# Design review: a nanobody against a Flavobacteriales glutaredoxin family protein

The target was a glutaredoxin family protein from Flavobacteriales.

Target sequence: MKPLIEKLLLEDATIHKVKYDKEWFYNLDDIAFYLKEDLSEVDFIHLPMLIFDEEEIVKCSTFEEIQRGRKEAK

Starting nanobody, numbered sequentially: EVQLVESGGGLVQPGGSLRLSCAASGFTLSDYIMSWVRQAPGKGLEWIGRIILSHNIRYNPSLESLVTISRDNSKNTLYLQMNSLRAEDTATYYCAREGPTLQGDEVHPYMDVWGQGTTVTVSS

In silico complex, binder last:
């Protein structure tokens, strides 16, 4: 399992993210591409993000929940 | 059509417990951030808490020891468990769906769907 470090996700401009209630949420498609993993077991919500200067509603989740879903997929 | 319906309110003795339900229709509850809010007679709205993800639940610090929010995705239903109830907990309790509002790189809450409320009376 590829180690995931939240600071690196925050610094990576190719991983779209938004802040909600003082917590960062990451675009799950971007994380799946970054990890080359199937994230279908990760719990998610829908939030708006700017993607190529357009607002889109995307599936997203927190760092903690992504890590939890990765463990359960094993 | 999108709808929220609260139930489970009623008369309860001080020190008692009560579980409120919020049945959602027209949308999948787990796809959205959901909140519980209450309004005591003659007072303003008081936010109780929100469920963001199954393991990501936030509470009003003043109520955190008295309440537990949960949901059952198979029933598309949100719950509010209340314990050790006091007369000041007498209120109409609402569930609400939080709608997304993007400002810069932050999303700000705004309640775009409300239920009609369920009334809880704690009688001494």
């Amino acid at each position: 399992m590829k180690p995931l470090i939240e600071k690196l996700l925050l610094e990576d401009a190719t991983i779209h993210k938004v802040k909600y209630d003082k917590e960062w949420f990451y675009n799950l498609d971007d994380i799946a591409f970054y990890l080359k993993e199937d994230l279908s077991e990760v719990d998610f919500i829908h939030l708006p993000m700017l993607i190529f200067d357009e607002e889109e509603i995307v599936k997203c989740s927190t760092f903690e929940e992504i890590q939890r879903g990765r463990k359960e997929a094993k | 059509e999108v709808q929220l319906v609260e139930s489970g309110g009623g008369l309860v003795q001080p020190g008692g417990s009560l579980r409120l339900s919020c049945a959602a229709s027209g949308f999948t509850l787990s796809d959205y951030i959901m909140s519980w809010v209450r309004q005591a007679p003659g007072k303003g709205l008081e936010w109780i808490g929100r469920i963001i993800l199954s393991h990501n639940i936030r509470y009003n610090p003043s109520l955190e020891s008295l309440v537990t929010i949960s949901r059952d995705n198979s029933k598309n239903t949100l719950y509010l468990q209340m314990n050790s109830l006091r007369a000041e907990d007498t209120a109409t309790y609402y569930c609400a769906r939080e709608g997304p509002t993007l400002q810069g790189d932050e999303v700000h809450p705004y309640m775009d769907v409300w239920g009609q409320g369920t009334t809880v009376t704690v009688s001494s």

All structures and mutation effects described here were computed, not measured.

## 1. R50K/D105L

The R50K/D105L change seemed to do nothing to predicted binding, so the starting design remained the parent. In CDR2, lysine kept the arginine's salt bridge to target D21 and added a hydrogen bond to target Y20. In CDR3, residue 105 bonded to target K19 backbone to backbone, which may explain why a very different side chain was tolerated.

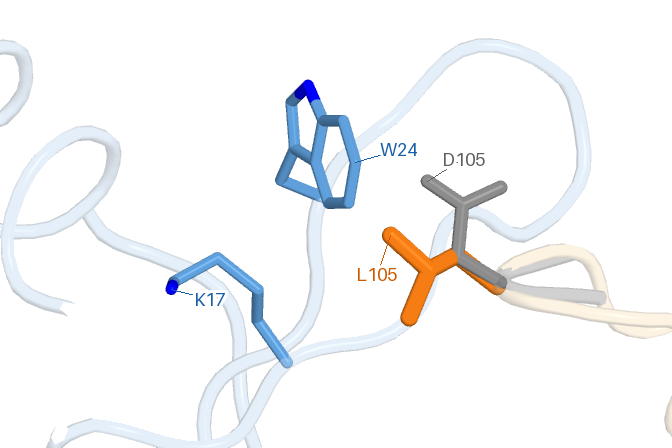
D105L beside target K17 and W24, with the old side chain gray, the new one orange and target residues blue. Only one of the repeated predictions is pictured each time, with dashes for its possible hydrogen bonds; the text counts only contacts that most of the models share.

## 2. L53R/L102V

Predicted binding under L53R/L102V was severely impaired. In the parent, L53 in CDR2 lay against target D43, F44, I45 and E65, while L102 in CDR3 covered target P48, M49, L50 and E55. The variant could not be placed reliably on the target, and neither mutation could be blamed alone.

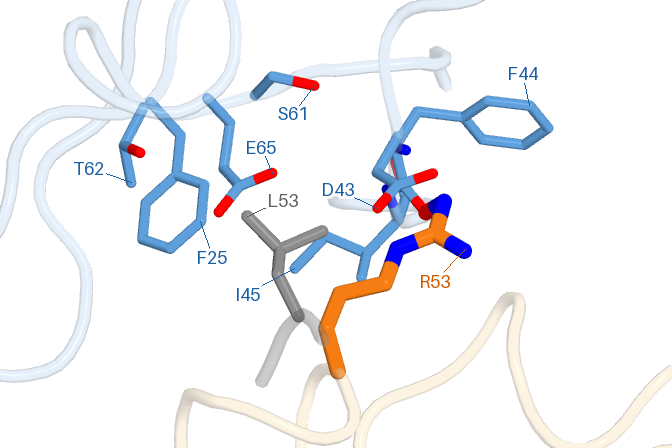
L53R among target F25, D43, F44, I45 and E65.

## 3. N56D/D105L

N56D/D105L amounted to a neutral change in the prediction and was not kept. N56 in CDR2 had hydrogen-bonded to target E23, and aspartate instead put a like charge beside it. L105 retained the backbone bond to target K19 and reached target W24. That nonpolar contact may have offset the repulsion, or both effects may have been small.

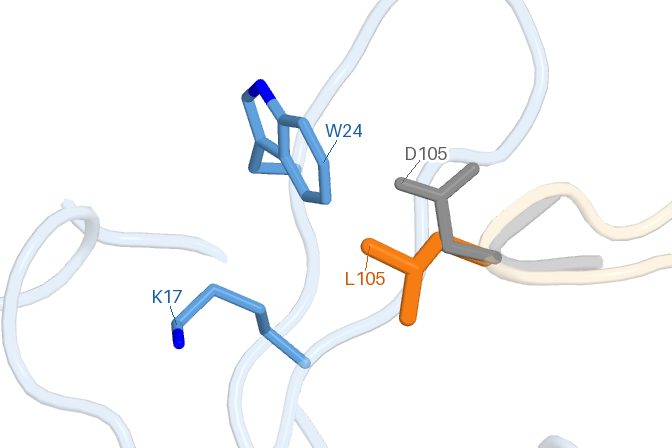
D105L near target K17 and W24.

## 4. L53T/S54P

The computed effect of L53T/S54P was neutral for binding, and the parent stood. Threonine gave up the leucine's contacts with target F44 and I45 but hydrogen-bonded to target E65. Proline, with neither a hydroxyl nor a backbone NH, lost the serine's hydrogen bonds to target D43. This part of CDR2 appeared able to accept more than one arrangement.

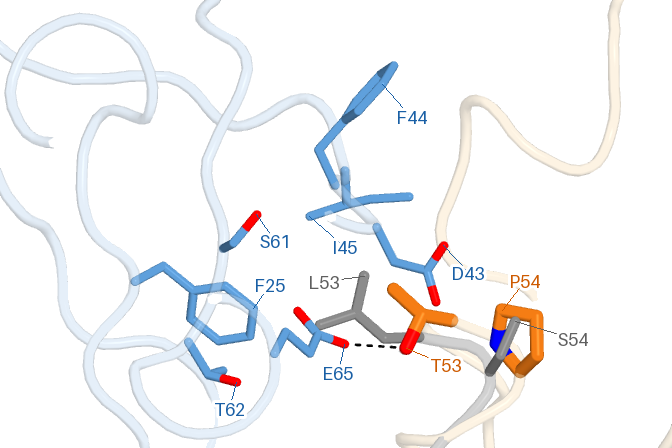
L53T/S54P with target D43, F44, I45 and E65.

## 5. E106D/V107Y

On this prediction, E106D/V107Y left binding essentially no different, and it was set aside. In CDR3, the shorter D106 no longer reached target K19. Y107 stayed against target Y20 and P48, exchanged target V18 for L47, and lost the valine's backbone bond to target K19. The ring's broader surface may have compensated for those losses.

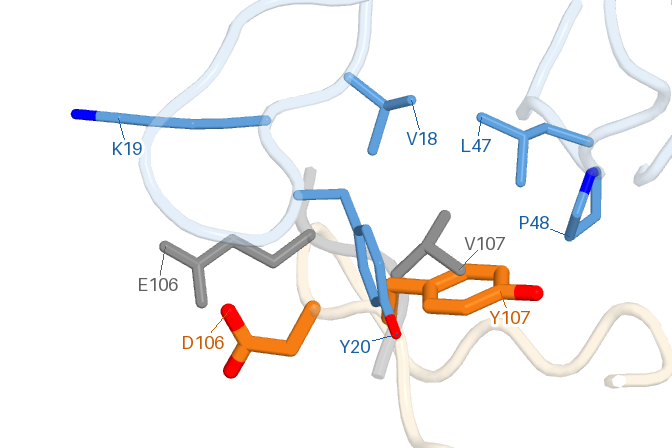
E106D/V107Y beside target V18, K19, Y20, L47 and P48.

## 6. I33V

I33V seemed to make no difference to modelled binding and was not adopted. One carbon shorter, this CDR1 side chain still touched target Y20 but no longer met target I45. Binder I52 meanwhile gained contact with Y20, possibly making up the difference.

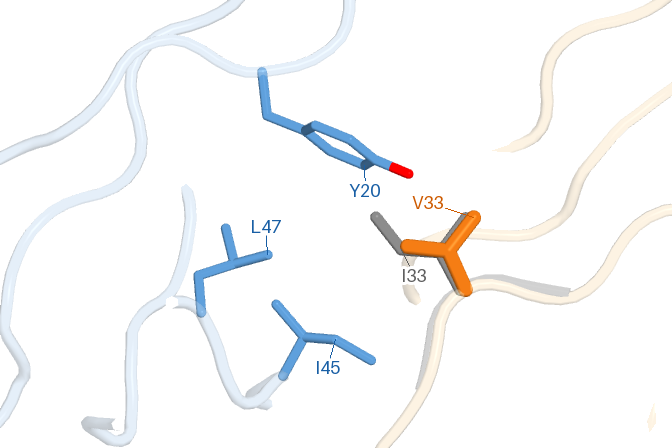
I33V with target Y20, I45 and L47.

## 7. L53H

Binding under L53H was predicted to be preserved, leaving the parent unchanged. Histidine sat against target S61 and E65, giving up the leucine's contacts with target D43, F44 and I45, and binder S54 lost its backbone bond to D43. Position 53 apparently did not require a hydrophobic residue, perhaps because the surrounding surface offered polar partners too.

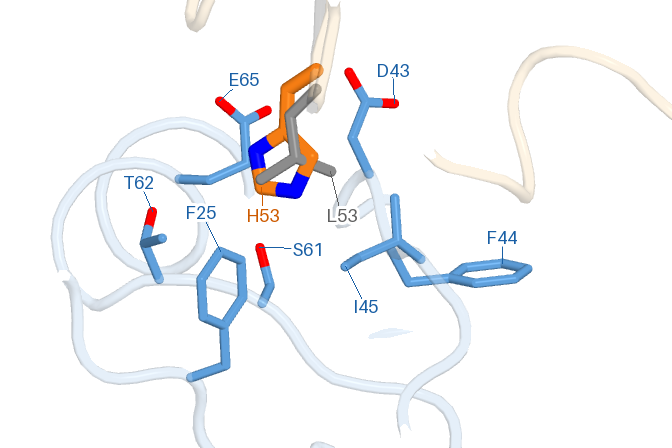
L53H among target D43, F44, I45, S61 and E65.

## 8. L53H/L102W

L53H/L102W was a predicted setback. No dependable bound structure emerged, so the new contacts were unknown. Since L53H alone had been neutral, the likely cause was L102W, by itself or in combination. Tryptophan may have been too bulky for the leucine's place on the target strand from P48 to L50.

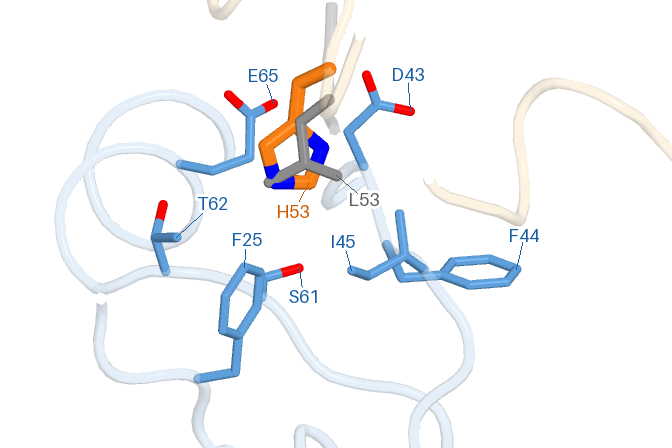
L53H with target F25, D43, F44, I45, S61, T62 and E65.

## 9. S30Y/H55Y

The modelled effect of S30Y/H55Y was unfavorable for binding. In the parent, S30 in CDR1 only grazed target F44 and I45, while H55 in CDR2 rested against target R68, on a helix, and hydrogen-bonded to it. Both replacements added bulk, but the variant's placement was too uncertain to show which was responsible.

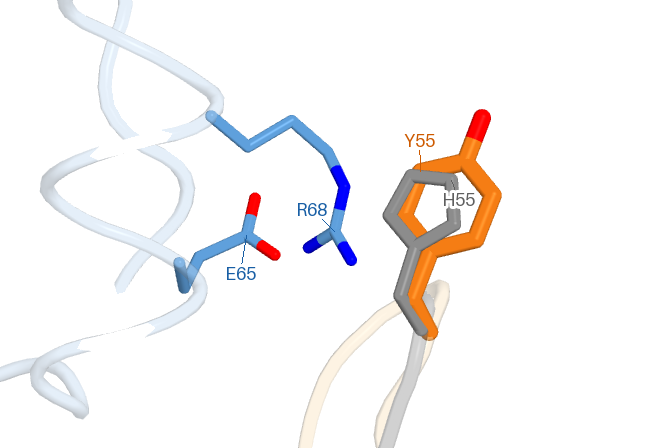
H55Y beside target E65 and R68.

## 10. V107A

V107A was predicted to make binding much stronger, and this variant became the parent. Alanine lost contact with target V18 but kept the backbone bond to target K19 and the packing against target Y20 and P48. Elsewhere, binder R50 gained a hydrogen bond and packing with Y20, and binder D31 reached target F44. The smaller side chain may have let the loops settle differently in this background, though the contacts did not fully explain so large a gain.

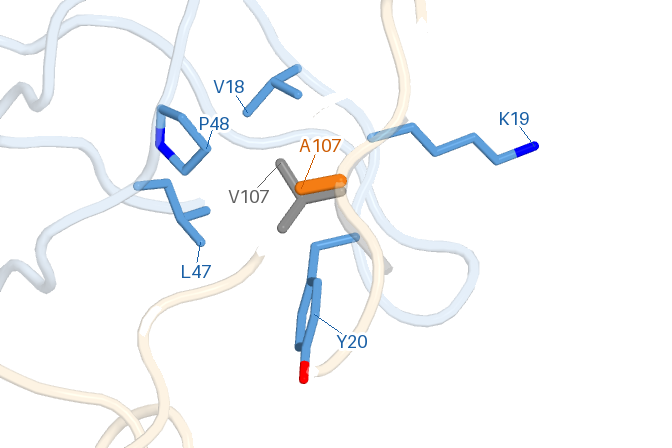
V107A with target V18, K19, Y20, L47 and P48.

## 11. L102F

The L102F change seemed to hurt predicted binding badly. Phenylalanine retained the leucine's target partners, P48, M49, L50 and E55, and even added target V18, so lost contacts were not the explanation. Together with the earlier variants carrying valine and tryptophan, this suggested that leucine's shape mattered more than hydrophobicity alone.

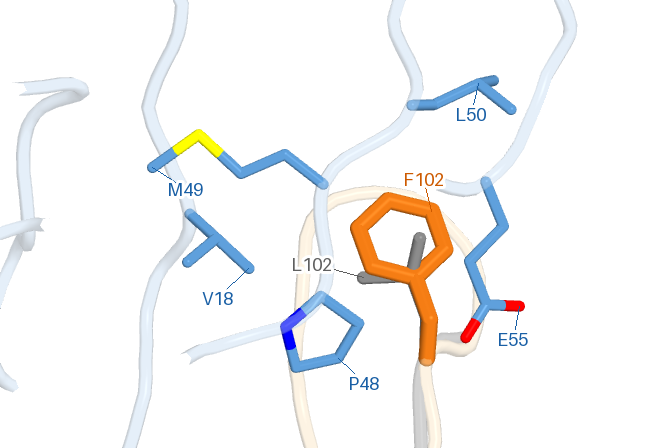
L102F against target V18, P48, M49, L50 and E55.

## 12. I52G/P109L

Under I52G/P109L, computed binding was greatly impaired, and no reliable complex was obtained. In the parent, I52 in CDR2 touched target Y20 and F25, and P109 in CDR3 also lay against Y20. Glycine removed a hydrophobic side chain and leucine removed proline's backbone restraint. Either could have unsettled the packing around that tyrosine.

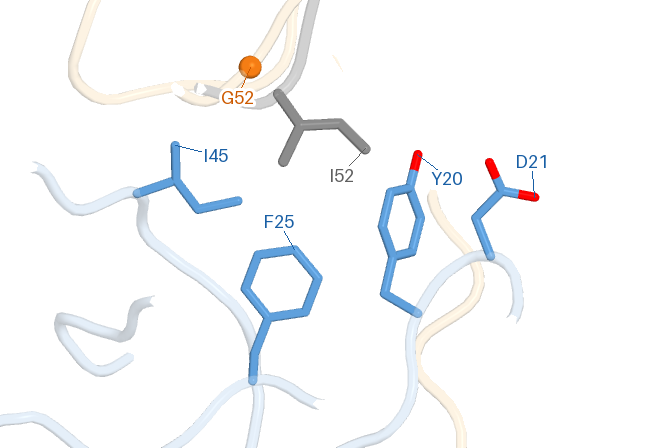
I52G near target Y20, D21, F25 and I45.

## 13. I33L

I33L came out as a setback in the prediction. Leucine kept the contacts with target Y20 and I45 and added target L47, but binder I52 lost its contact with Y20. Valine had been tolerated in the earlier parent, so a side chain branched close to the backbone may have fitted better among its neighbors.

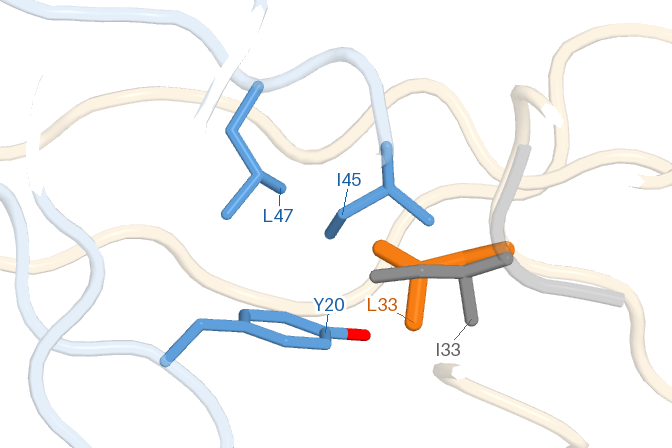
I33L beside target Y20, I45 and L47.

## 14. D31Y

The predicted effect of D31Y was favorable for binding, and it joined V107A in the parent. Like aspartate, tyrosine at this CDR1 position contacted target F44 and H46 and made backbone hydrogen bonds with H46. Binder R58 also gained packing against target D21. With its partners unchanged, position 31 plausibly benefited from setting an aromatic ring, in place of a small charged group, against ring-bearing residues.

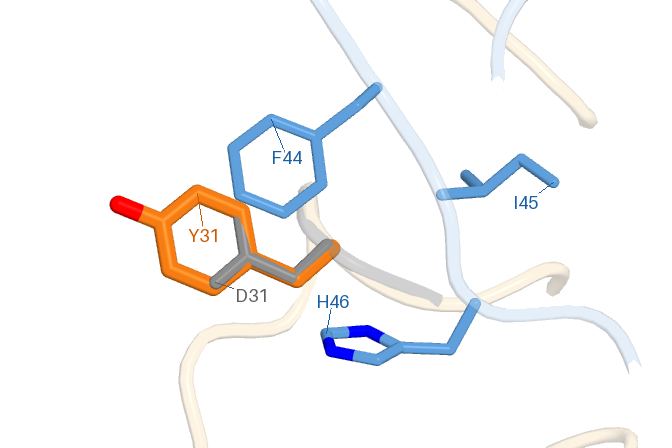
D31Y with target F44, I45 and H46.

## 15. E98L

On this prediction, E98L made binding far weaker. E98 in CDR3 had hydrogen-bonded to target Y20, which leucine hardly reached. Binder R50 also lost its hydrogen bond to Y20, and binder Y31 and Y32 lost a backbone bond and packing, respectively, with target H46. The glutamate may have helped organize a wider polar network that a nonpolar residue could not support.

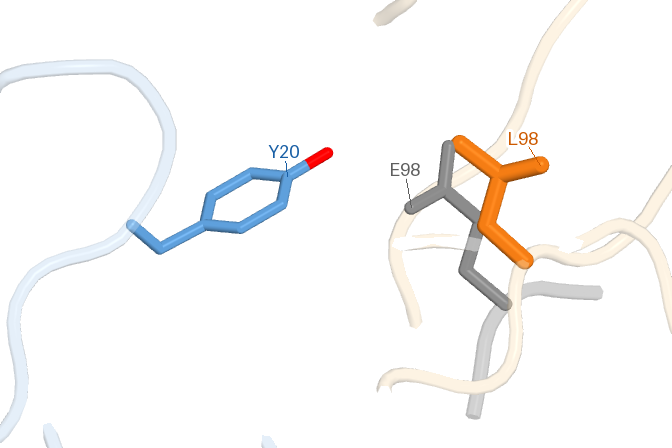
E98L beside target Y20.

## 16. A107V/P109T

The A107V/P109T change seemed to help predicted binding and was kept. Restoring valine brought back contacts with target V18 and P48, while threonine took the proline's place against target Y20. Target D43 gained hydrogen bonds from binder S54 and a salt bridge from framework R71. Threonine may have relaxed CDR3 enough to accommodate valine, but it was never tried alone.

Binder E98 lost its hydrogen bond to target Y20, and CDR1 lost some contact with target H46. Those same losses were therefore unlikely to be the whole explanation for E98L.

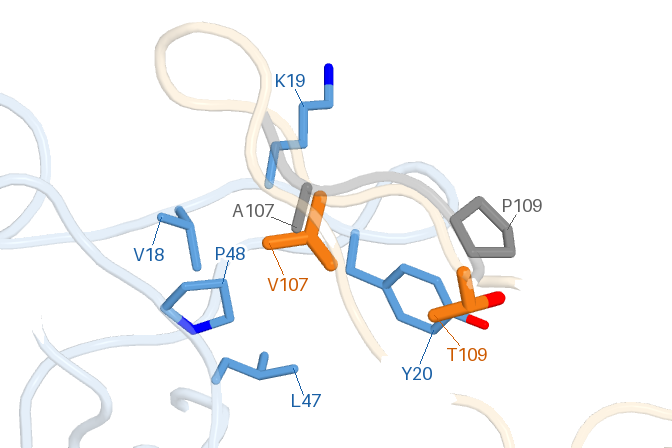
A107V/P109T with target V18, K19, Y20, L47 and P48.

## The best design

The best design overall carried D31Y/P109T, with position 107 back at valine. It was predicted to bind far better than the start, and its interface was modelled with confidence.

Final sequence: EVQLVESGGGLVQPGGSLRLSCAASGFTLSYYIMSWVRQAPGKGLEWIGRIILSHNIRYNPSLESLVTISRDNSKNTLYLQMNSLRAEDTATYYCAREGPTLQGDEVHTYMDVWGQGTTVTVSS

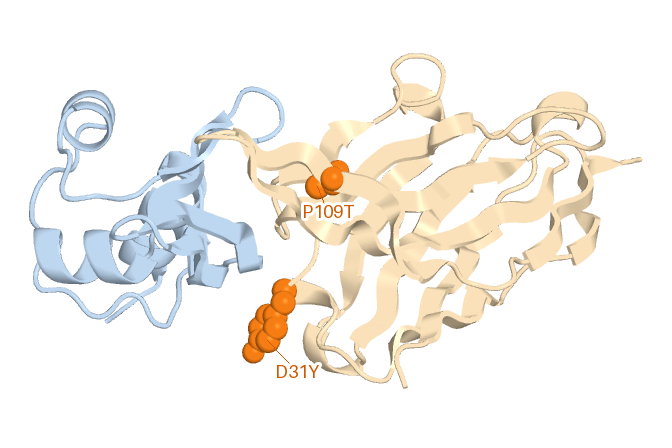
The final complex, with the target pale blue, the binder pale orange and the D31Y/P109T side chains as orange spheres.

## What this target wants from a binder

The predictions favored a binder that surrounded target Y20, using I33, I52, V107 and T109 for packing and R50 for a hydrogen bond, with glutamate retained at 98. Along the target strands, they favored tyrosine at 31 against H46 and neighboring F44, leucine at 102 across P48 to L50, and backbone pairing from 105 and 107 to K19. Position 107 was best judged together with 109: alanine beat valine alongside proline, but valine with threonine did better still.

Polar and basic residues met the target's acidic groups, with binder R58 at D21 and E23, and binder S54 and R71 at D43. Binder positions 53, 54, 56, 105 and 106 each tolerated some substitution, without predicted gain.

The predictions disfavored aromatic residues at 102 and leucine at 33 or 98, as well as the pairs L53R/L102V, S30Y/H55Y and I52G/P109L. Touching more of the target was a poor guide by itself, since both L102F and I33L added a partner yet weakened predicted binding.